# Fitting an antibody to a helix-turn-helix protein

One phenylalanine on a target helix lay against several greasy side chains of the antibody's CDR-H3 loop. That target was a helix-turn-helix conjugative transposon-like domain-containing protein from Bacillota, or possibly one domain of it. Every structure and binding effect here came from computation, not measurement.

The target: MNEIIDLIHLAQRGDKQAEAELVKRYEPLINKYSRQNGILNEDCKQQLTIEFILAIRRFDLDRYVKAK

The starting antibody Fv: VH: QVQLQESGPGLVKPSETLSLTCTVSGGSSSRSRYDSGWIRQPPGKGLEWIGSIHSLGITNYNPSLKSRVTISVDTSKNQFSLKMNSMTAADTAVYYCARGPGSLLQLYGIDPIRYFQYWGQGTLVTVSS VL: QSALTQPPSVSGAPGQRVAISCTGSSADTGFSNIVHWYQQLPRTAPKLLIYGNDDRASGVPDRFSGSQSGTSASLVITGLQPEDEADYFCQSEDSNTLALVFGTGTKVTVL

Backbone model:
Amino acid sequence: MNEIIDLIHLAQRGDKQAEAELVKRYEPLINKYSRQNGILNEDCKQQLTIEFILAIRRFDLDRYVKAK
Amino acid sequence: QVQLQESGPGLVKPSETLSLTCTVSGGSSSRSRYDSGWIRQPPGKGLEWIGSIHSLGITNYNPSLKSRVTISVDTSKNQFSLKMNSMTAADTAVYYCARGPGSLLQLYGIDPIRYFQYWGQGTLVTVSS
Amino acid sequence: QSALTQPPSVSGAPGQRVAISCTGSSADTGFSNIVHWYQQLPRTAPKLLIYGNDDRASGVPDRFSGSQSGTSASLVITGLQPEDEADYFCQSEDSNTLALVFGTGTKVTVL
Repeated sequence: MNEIIDLIHLAQRGDKQAEAELVKRYEPLINKYSRQNGILNEDCKQQLTIEFILAIRRFDLDRYVKAK
Repeated sequence: QVQLQESGPGLVKPSETLSLTCTVSGGSSSRSRYDSGWIRQPPGKGLEWIGSIHSLGITNYNPSLKSRVTISVDTSKNQFSLKMNSMTAADTAVYYCARGPGSLLQLYGIDPIRYFQYWGQGTLVTVSS
Repeated sequence: QSALTQPPSVSGAPGQRVAISCTGSSADTGFSNIVHWYQQLPRTAPKLLIYGNDDRASGVPDRFSGSQSGTSASLVITGLQPEDEADYFCQSEDSNTLALVFGTGTKVTVL
């Protein structure tokens, strides 16, 4: 999880490769939650990918860096 | 604003299945992701989280109860439900439904800020012959 | 598996300060360092007081405050009032299972 926190930190500072890496790592979950009747819904996947990126940008990292 | 109300039987026989429904009303934003949960409290005792269902339909259950619990949603009725099999006297409790934020980061285990902002009034379920 | 341990009871006179601790059983069993607090008045549902360690929920008076240090969180009530007599529960997330876990509960008695 520390590597994920580092990637979020970089993404929040505008690092596009860190952002892309986060999307790549969570793509299996995004795909899983984008299925309708067992079939991947591409519009839902696009929506959840955008929501994930926006959630990363809004995440209050300082609070969670202190979690350990 | 957001209001939750439990409904279901107050008396369940041992070994039978509890079935409860929570009806959600009021003006929460449909754009927001949320997490809807069931929590119980035996008389005079503490709170126990049973499980939750995310607005995307993904469930998460208390490991100690998982084998006999099912939580489901009916979005057309703004309802979510609890089914708990094999009830015993130890399951006698007040059952609450509740709702809180359910961002994708919370769902993915990144964001540990997970809490219940809105609660129903609770319904007593007694397990007795 | 691990409990969030709270004292069973605390008491204080009106106007006094009371503090309620919420402690994980060990750092290795891993609750999140993020703790939320609920007030439960007699015969009512729990009500969110504090979330994210130190943010007050809407409508909660500023005499309620939360903090976190190490593996322990604290809820502090200053200017204790008779209506504060209630049960108080902390709640966190088990880092391993992602299950939500409530603390053992604390009864606050106003003398």

HC and LC mark the antibody's heavy and light chains, each numbered sequentially, and unmarked residues belong to the target. Each design was built on the running best and compared with it.

## 1. HC Pro112

The first design put valine in place of HC Pro112, which rested on Tyr64. Computed binding went down. No reliable pose emerged, but proline's ring may have helped hold CDR-H3 in shape.

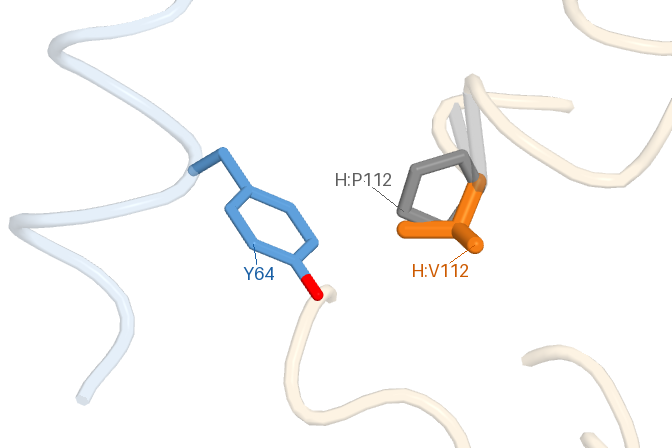
Valine in place of HC Pro112 near Tyr64, with the old side chain gray, the new orange and the target blue. Dashes in these pictures mark polar contacts in a single prediction; only those that persist from model to model count as bonds in the text.

## 2. HC Tyr108 and Ile113

Leucine went in place of HC Tyr108, which lay against Tyr26, Leu29, Ile30, Tyr33 and Phe52, and proline in place of HC Ile113, which grazed Arg63 and Tyr64. The pair underperformed in silico. The pose was uncertain, and neither swap could be blamed alone.

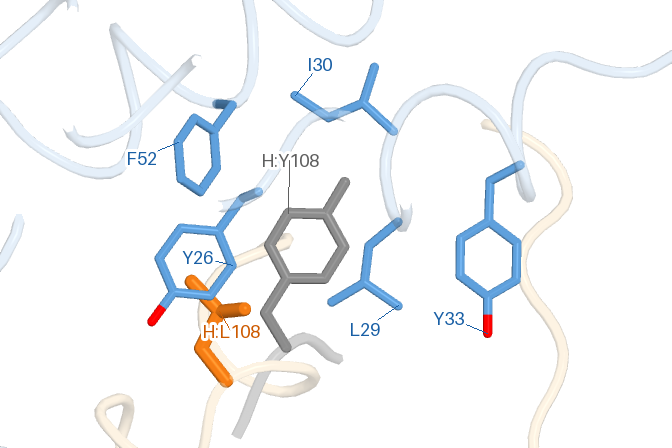
Leucine in place of HC Tyr108, among Tyr26, Leu29, Ile30, Tyr33 and Phe52.

## 3. HC Leu107

Next came methionine in place of HC Leu107, a neighbor of Tyr33. Predicted binding was about the same, and leucine stayed. Although the pose was unresolved, one flexible hydrophobic side chain plausibly stood in for another.

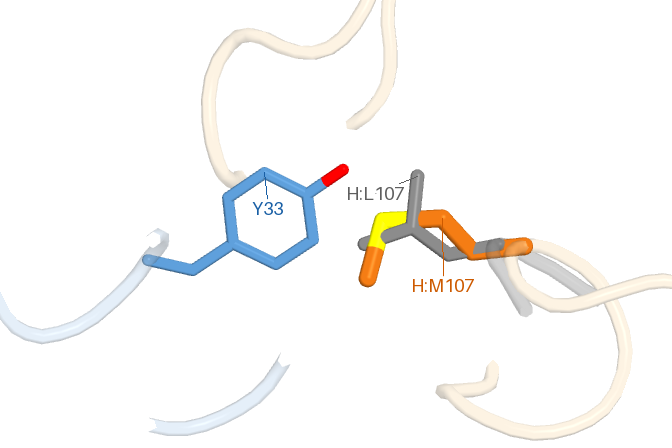
Methionine in place of HC Leu107, beside Tyr33.

## 4. HC Asp111

HC Asp111 touched Phe59 and hydrogen-bonded to Tyr64. With phenylalanine in its place, the design was inferior by the score. There was no dependable pose, but the ring could not make that bond and may have been too bulky.

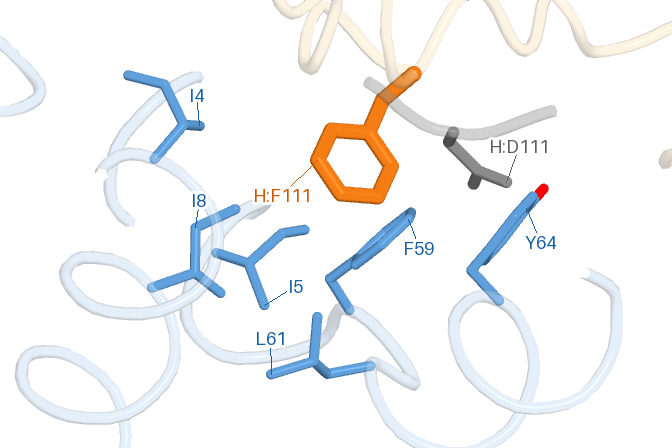
Phenylalanine in place of HC Asp111, near Phe59, Leu61 and Tyr64.

## 5. HC Leu56 and Leu105

This design had isoleucine in place of HC Leu56, which met Leu48 from CDR-H2, and valine in place of HC Leu105, which nestled among Phe52, Ala55, Ile56 and Phe59. Predicted binding was weaker, with no settled pose. Both newcomers branch close to the backbone, and either may have fitted less well.

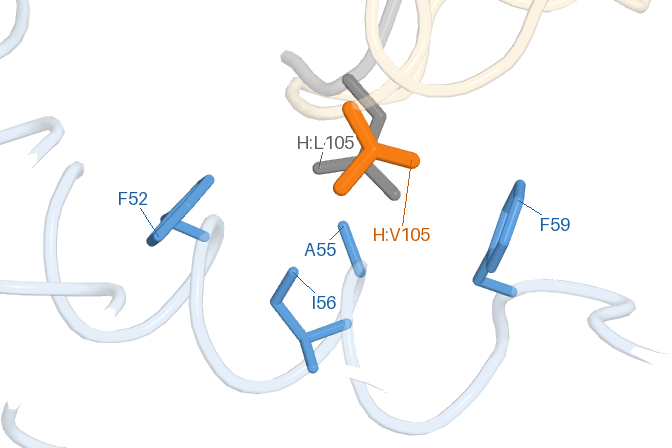
Valine in place of HC Leu105, by Phe52, Ala55, Ile56 and Phe59.

## 6. HC Leu105 and LC Ala27

Asparagine went in place of HC Leu105, in that same hydrophobic patch, and lysine in place of LC Ala27, which had no lasting target contact. Computed binding fell. The pose was unclear, though a polar amide among nonpolar neighbors was a plausible cost.

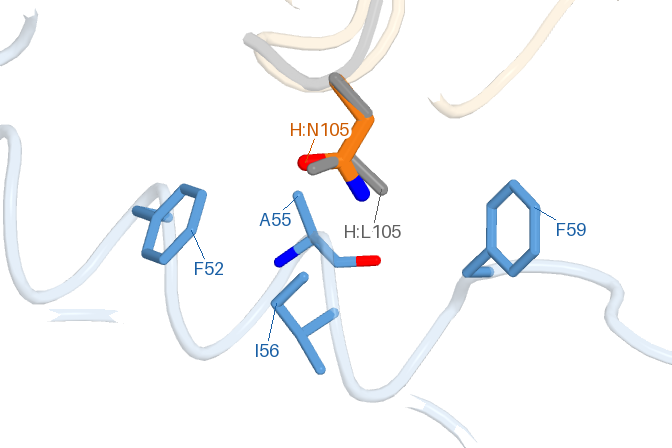
Asparagine in place of HC Leu105, facing Phe52, Ala55, Ile56 and Phe59.

## 7. HC Arg33 and Pro112

We then had threonine in place of HC Arg33, the CDR-H1 salt-bridge partner of Glu51, and leucine in place of HC Pro112, next to Tyr64. This design underperformed in silico and gave no trustworthy pose. Losing either the charge pair or proline's stiffness could have explained it.

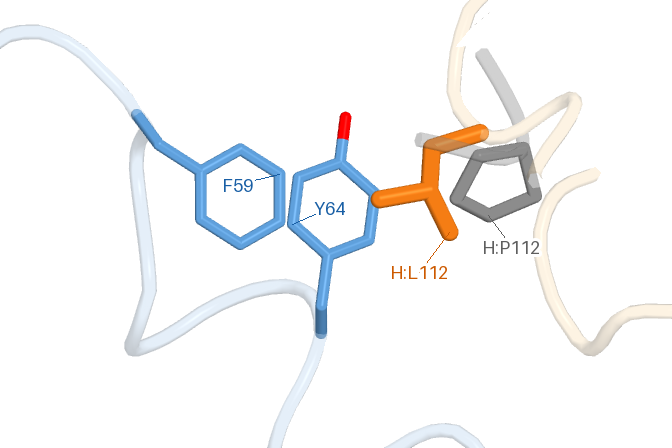
Leucine in place of HC Pro112, overlaid on the earlier pose with Phe59 and Tyr64.

## 8. HC Tyr108 and LC Thr29

Leucine in place of HC Tyr108, amid Tyr26, Tyr33 and Phe52, returned with aspartate in place of LC Thr29, which made no steady contact. Computed binding went up, and both swaps entered the running best.

The leucine kept tyrosine's partners except Ile30, while the aspartate stayed off the target. Elsewhere, HC Leu56 reached Glu51, HC Ile58 reached Leu48 and LC Ile34 reached Ala67. HC Leu104 left Leu48, HC Leu107 left Tyr33 and HC Asp111 lost its hydrogen bond. Neither swap could claim sole credit, but the proline now looked the likelier problem in design 2.

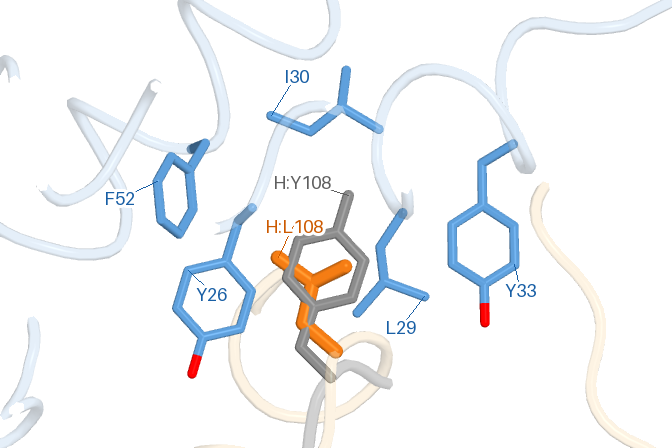
Leucine in place of HC Tyr108, with Tyr26, Leu29, Ile30, Tyr33 and Phe52.

## 9. HC Leu104 and Ile110

Here phenylalanine stood in place of HC Leu104, which lay on Glu51 and Phe52, and leucine in place of HC Ile110, which touched Tyr26. The result was inferior by the score, its pose undetermined. Both swaps stayed hydrophobic, suggesting that shape mattered too.

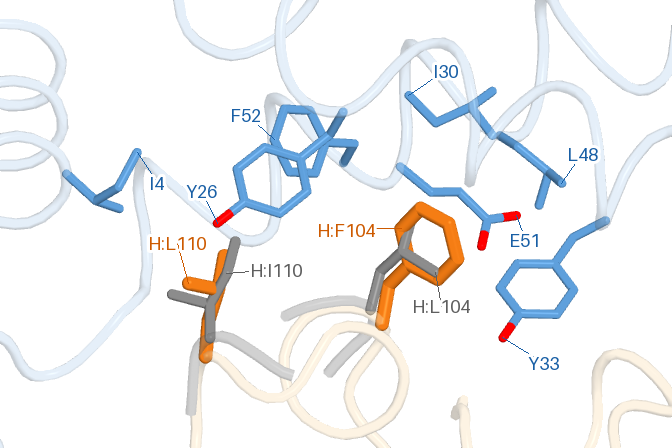
Phenylalanine in place of HC Leu104 and leucine in place of HC Ile110, near Tyr26, Glu51 and Phe52.

## 10. HC Ile113

Arginine went in place of HC Ile113, which only brushed Arg63, Tyr64 and Ala67. Predicted binding was far stronger, making this the running best.

The arginine lay against Tyr64 and hydrogen-bonded to it, probably because its long chain offered both a packing surface and a polar tip. The pose shifted as well. HC Leu107 regained Tyr33, HC Ile110 reached Phe59, and LC Asp54 formed a salt bridge with Arg63. HC Leu56, HC Ile58 and HC Leu105 let go of Glu51, Leu48 and Ile56, respectively.

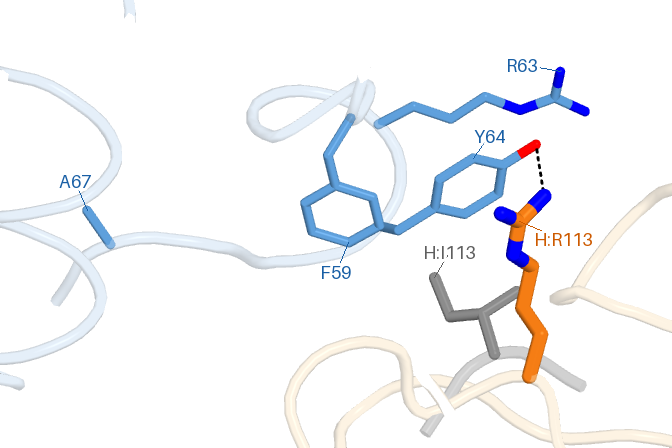
Arginine in place of HC Ile113, near Phe59, Arg63, Tyr64 and Ala67.

## 11. HC Leu104 and Leu105

Both of these leucines touched Phe52. The design put serine in place of HC Leu104 and tryptophan in place of HC Leu105. Computed binding dropped sharply, leaving no credible pose. Serine may have covered too little, tryptophan may have crowded the helix, or both.

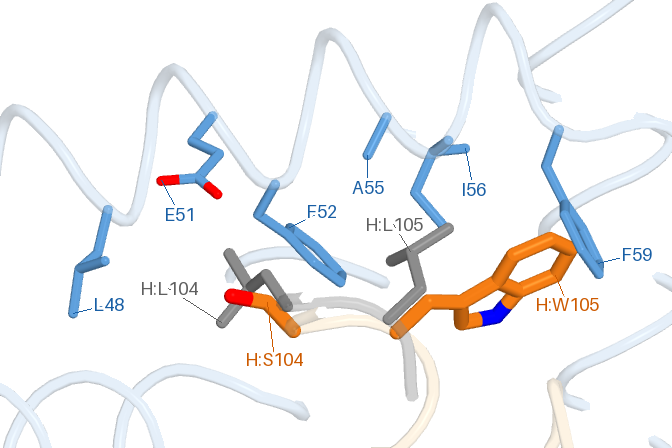
Serine in place of HC Leu104 and tryptophan in place of HC Leu105, overlaid on the earlier pose with Glu51, Phe52, Ala55 and Phe59.

## 12. HC Leu104

A lone swap put arginine in place of HC Leu104, beside Glu51 and Phe52. It underperformed badly in silico. No pose was established, but any attraction to Glu51 apparently failed to make up for leucine's compact, nonpolar fit.

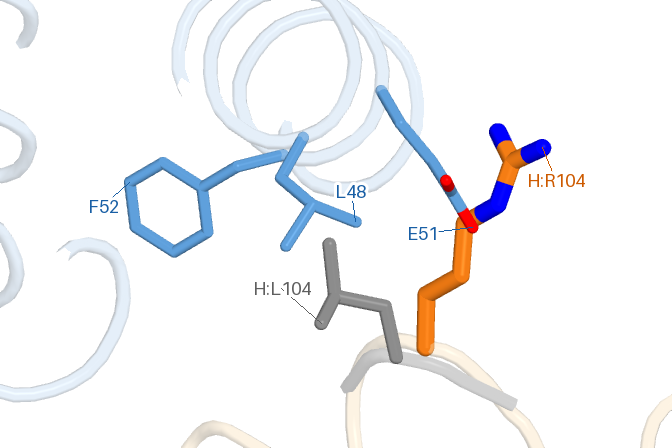
Arginine in place of HC Leu104, overlaid on the earlier pose with Leu48, Glu51 and Phe52.

## 13. HC Leu105 and Ile110

Proline went in place of HC Leu105, against Phe52, Ala55 and Phe59, and methionine in place of HC Ile110, against Tyr26 and Phe59. Predicted binding was much weaker and the pose doubtful. Proline may have bent the loop and shortened its reach, though methionine's share was unknown.

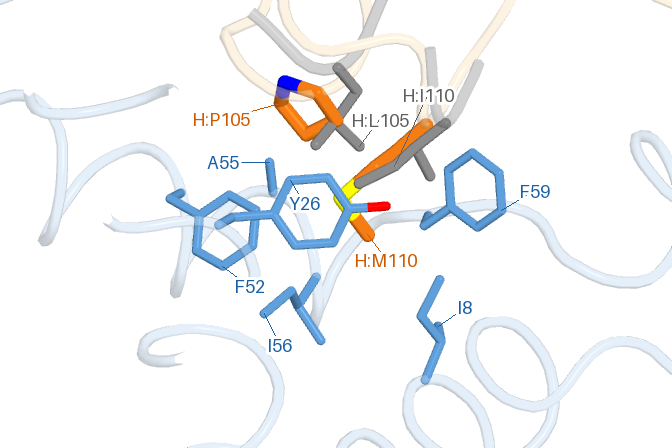
Proline in place of HC Leu105 and methionine in place of HC Ile110, near Tyr26, Phe52 and Phe59.

## 14. HC Ile110 and Arg113

Leucine in place of HC Ile110, on Tyr26 and Phe59, came with valine in place of HC Arg113, the hydrogen-bond partner of Tyr64. By the score, this was far inferior.

In a shifted pose, the leucine kept only Tyr26, the valine merely skimmed Arg63, and LC Ile34 left Tyr64. HC Leu56 found Leu48 and HC Leu105 regained Ile56, but that probably could not offset the lost hold on Tyr64.

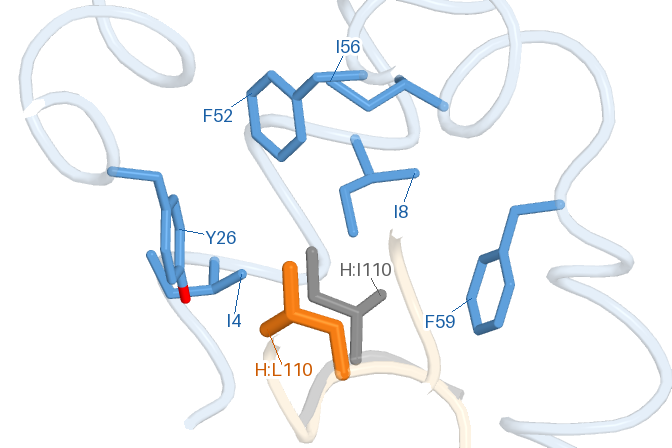
Leucine in place of HC Ile110, near Tyr26, Phe52 and Phe59.

## 15. HC Ile58 and LC Ala27

This design carried valine in place of HC Ile58, which met Tyr33 from CDR-H2, and serine in place of LC Ala27, which lacked a steady contact. It outperformed the running best in silico and replaced it.

Valine still met Tyr33, serine stayed clear of the target, and HC Leu105 recovered Ile56. The contacts did not reveal which swap helped.

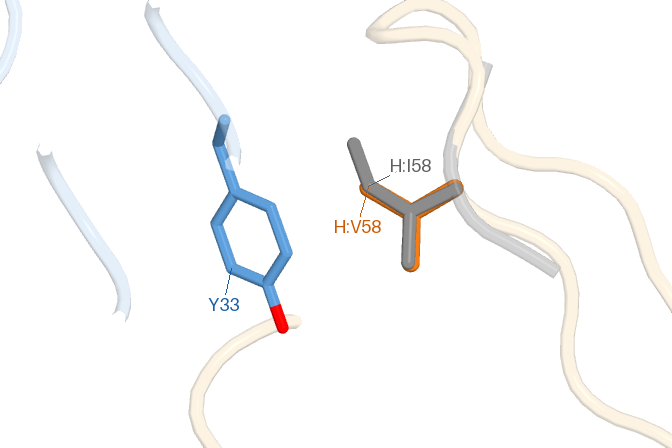
Valine in place of HC Ile58, beside Tyr33.

## 16. HC Leu108

Tyrosine went back in place of HC Leu108, among Tyr26, Leu29, Tyr33 and Phe52. Computed binding went down.

Tyrosine touched the same residues, but HC Arg113 lost its hydrogen bond to Tyr64. In this background, the smaller leucine seemingly let the rest of the loop sit better.

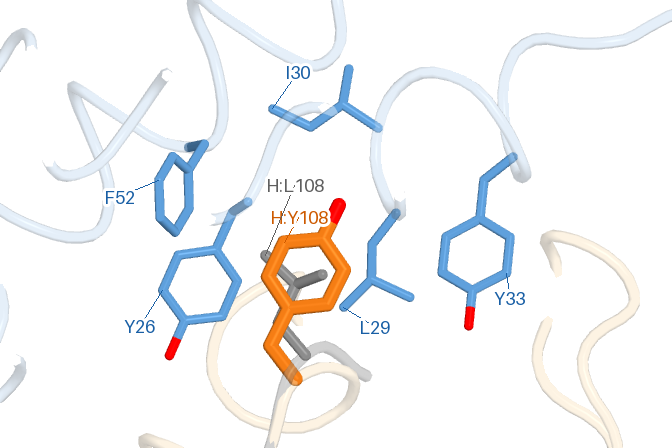
Tyrosine in place of HC Leu108, among Tyr26, Leu29, Ile30, Tyr33 and Phe52.

## 17. HC Val58

Tryptophan went in place of HC Val58, against Tyr33. Predicted binding was far weaker. The contact with Tyr33 survived, so the contacts offered no explanation, though the bulky ring may have been hard to accommodate.

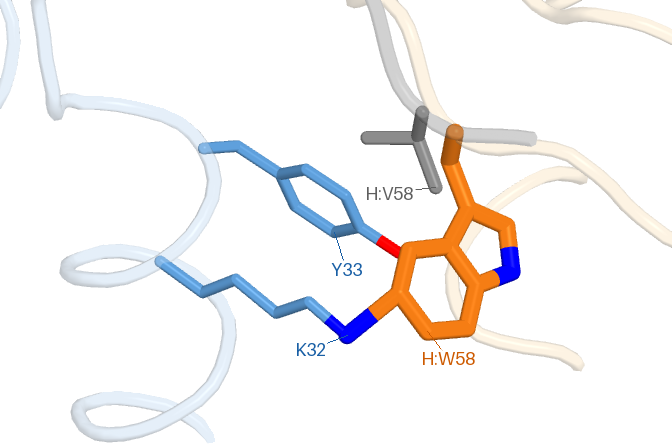
Tryptophan in place of HC Val58, near Lys32 and Tyr33.

## What the target wanted

The overall best was design 15, with far stronger predicted binding than the start and a confidently modelled interface. It carried HC Val58, HC Leu108, HC Arg113, LC Ser27 and LC Asp29.

Its sequence: VH: QVQLQESGPGLVKPSETLSLTCTVSGGSSSRSRYDSGWIRQPPGKGLEWIGSIHSLGVTNYNPSLKSRVTISVDTSKNQFSLKMNSMTAADTAVYYCARGPGSLLQLLGIDPRRYFQYWGQGTLVTVSS VL: QSALTQPPSVSGAPGQRVAISCTGSSSDDGFSNIVHWYQQLPRTAPKLLIYGNDDRASGVPDRFSGSQSGTSASLVITGLQPEDEADYFCQSEDSNTLALVFGTGTKVTVL

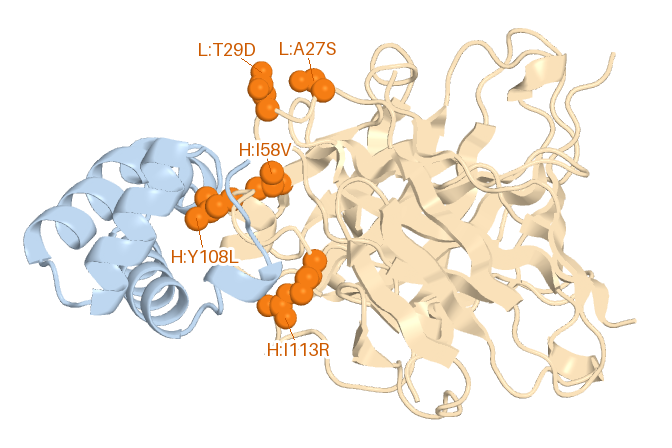
The final complex, with the target pale blue, the antibody pale orange and the changed side chains as orange spheres.

The predictions favored medium-sized aliphatic side chains against the target's aromatic surface. HC Leu104, Leu105 and Leu108 surrounded Phe52, while HC Ile110 spanned Tyr26 and Phe59. Tyr33 took HC Val58 and HC Leu107, where methionine scored similarly.

Around that core, they favored polar partners, above all HC Arg113 on Tyr64. In the final model, HC Arg33 paired with Glu51, LC Asp54 and Asp55 with Arg63, and LC Asp28 with Lys68.

Single swaps argued against large rings at HC 58, 108 and 111, arginine at HC 104 and valine at HC 112. Every design that changed HC Leu105 or Ile110 also had weaker predicted binding, so the predictions favored keeping both, though neither was tested alone.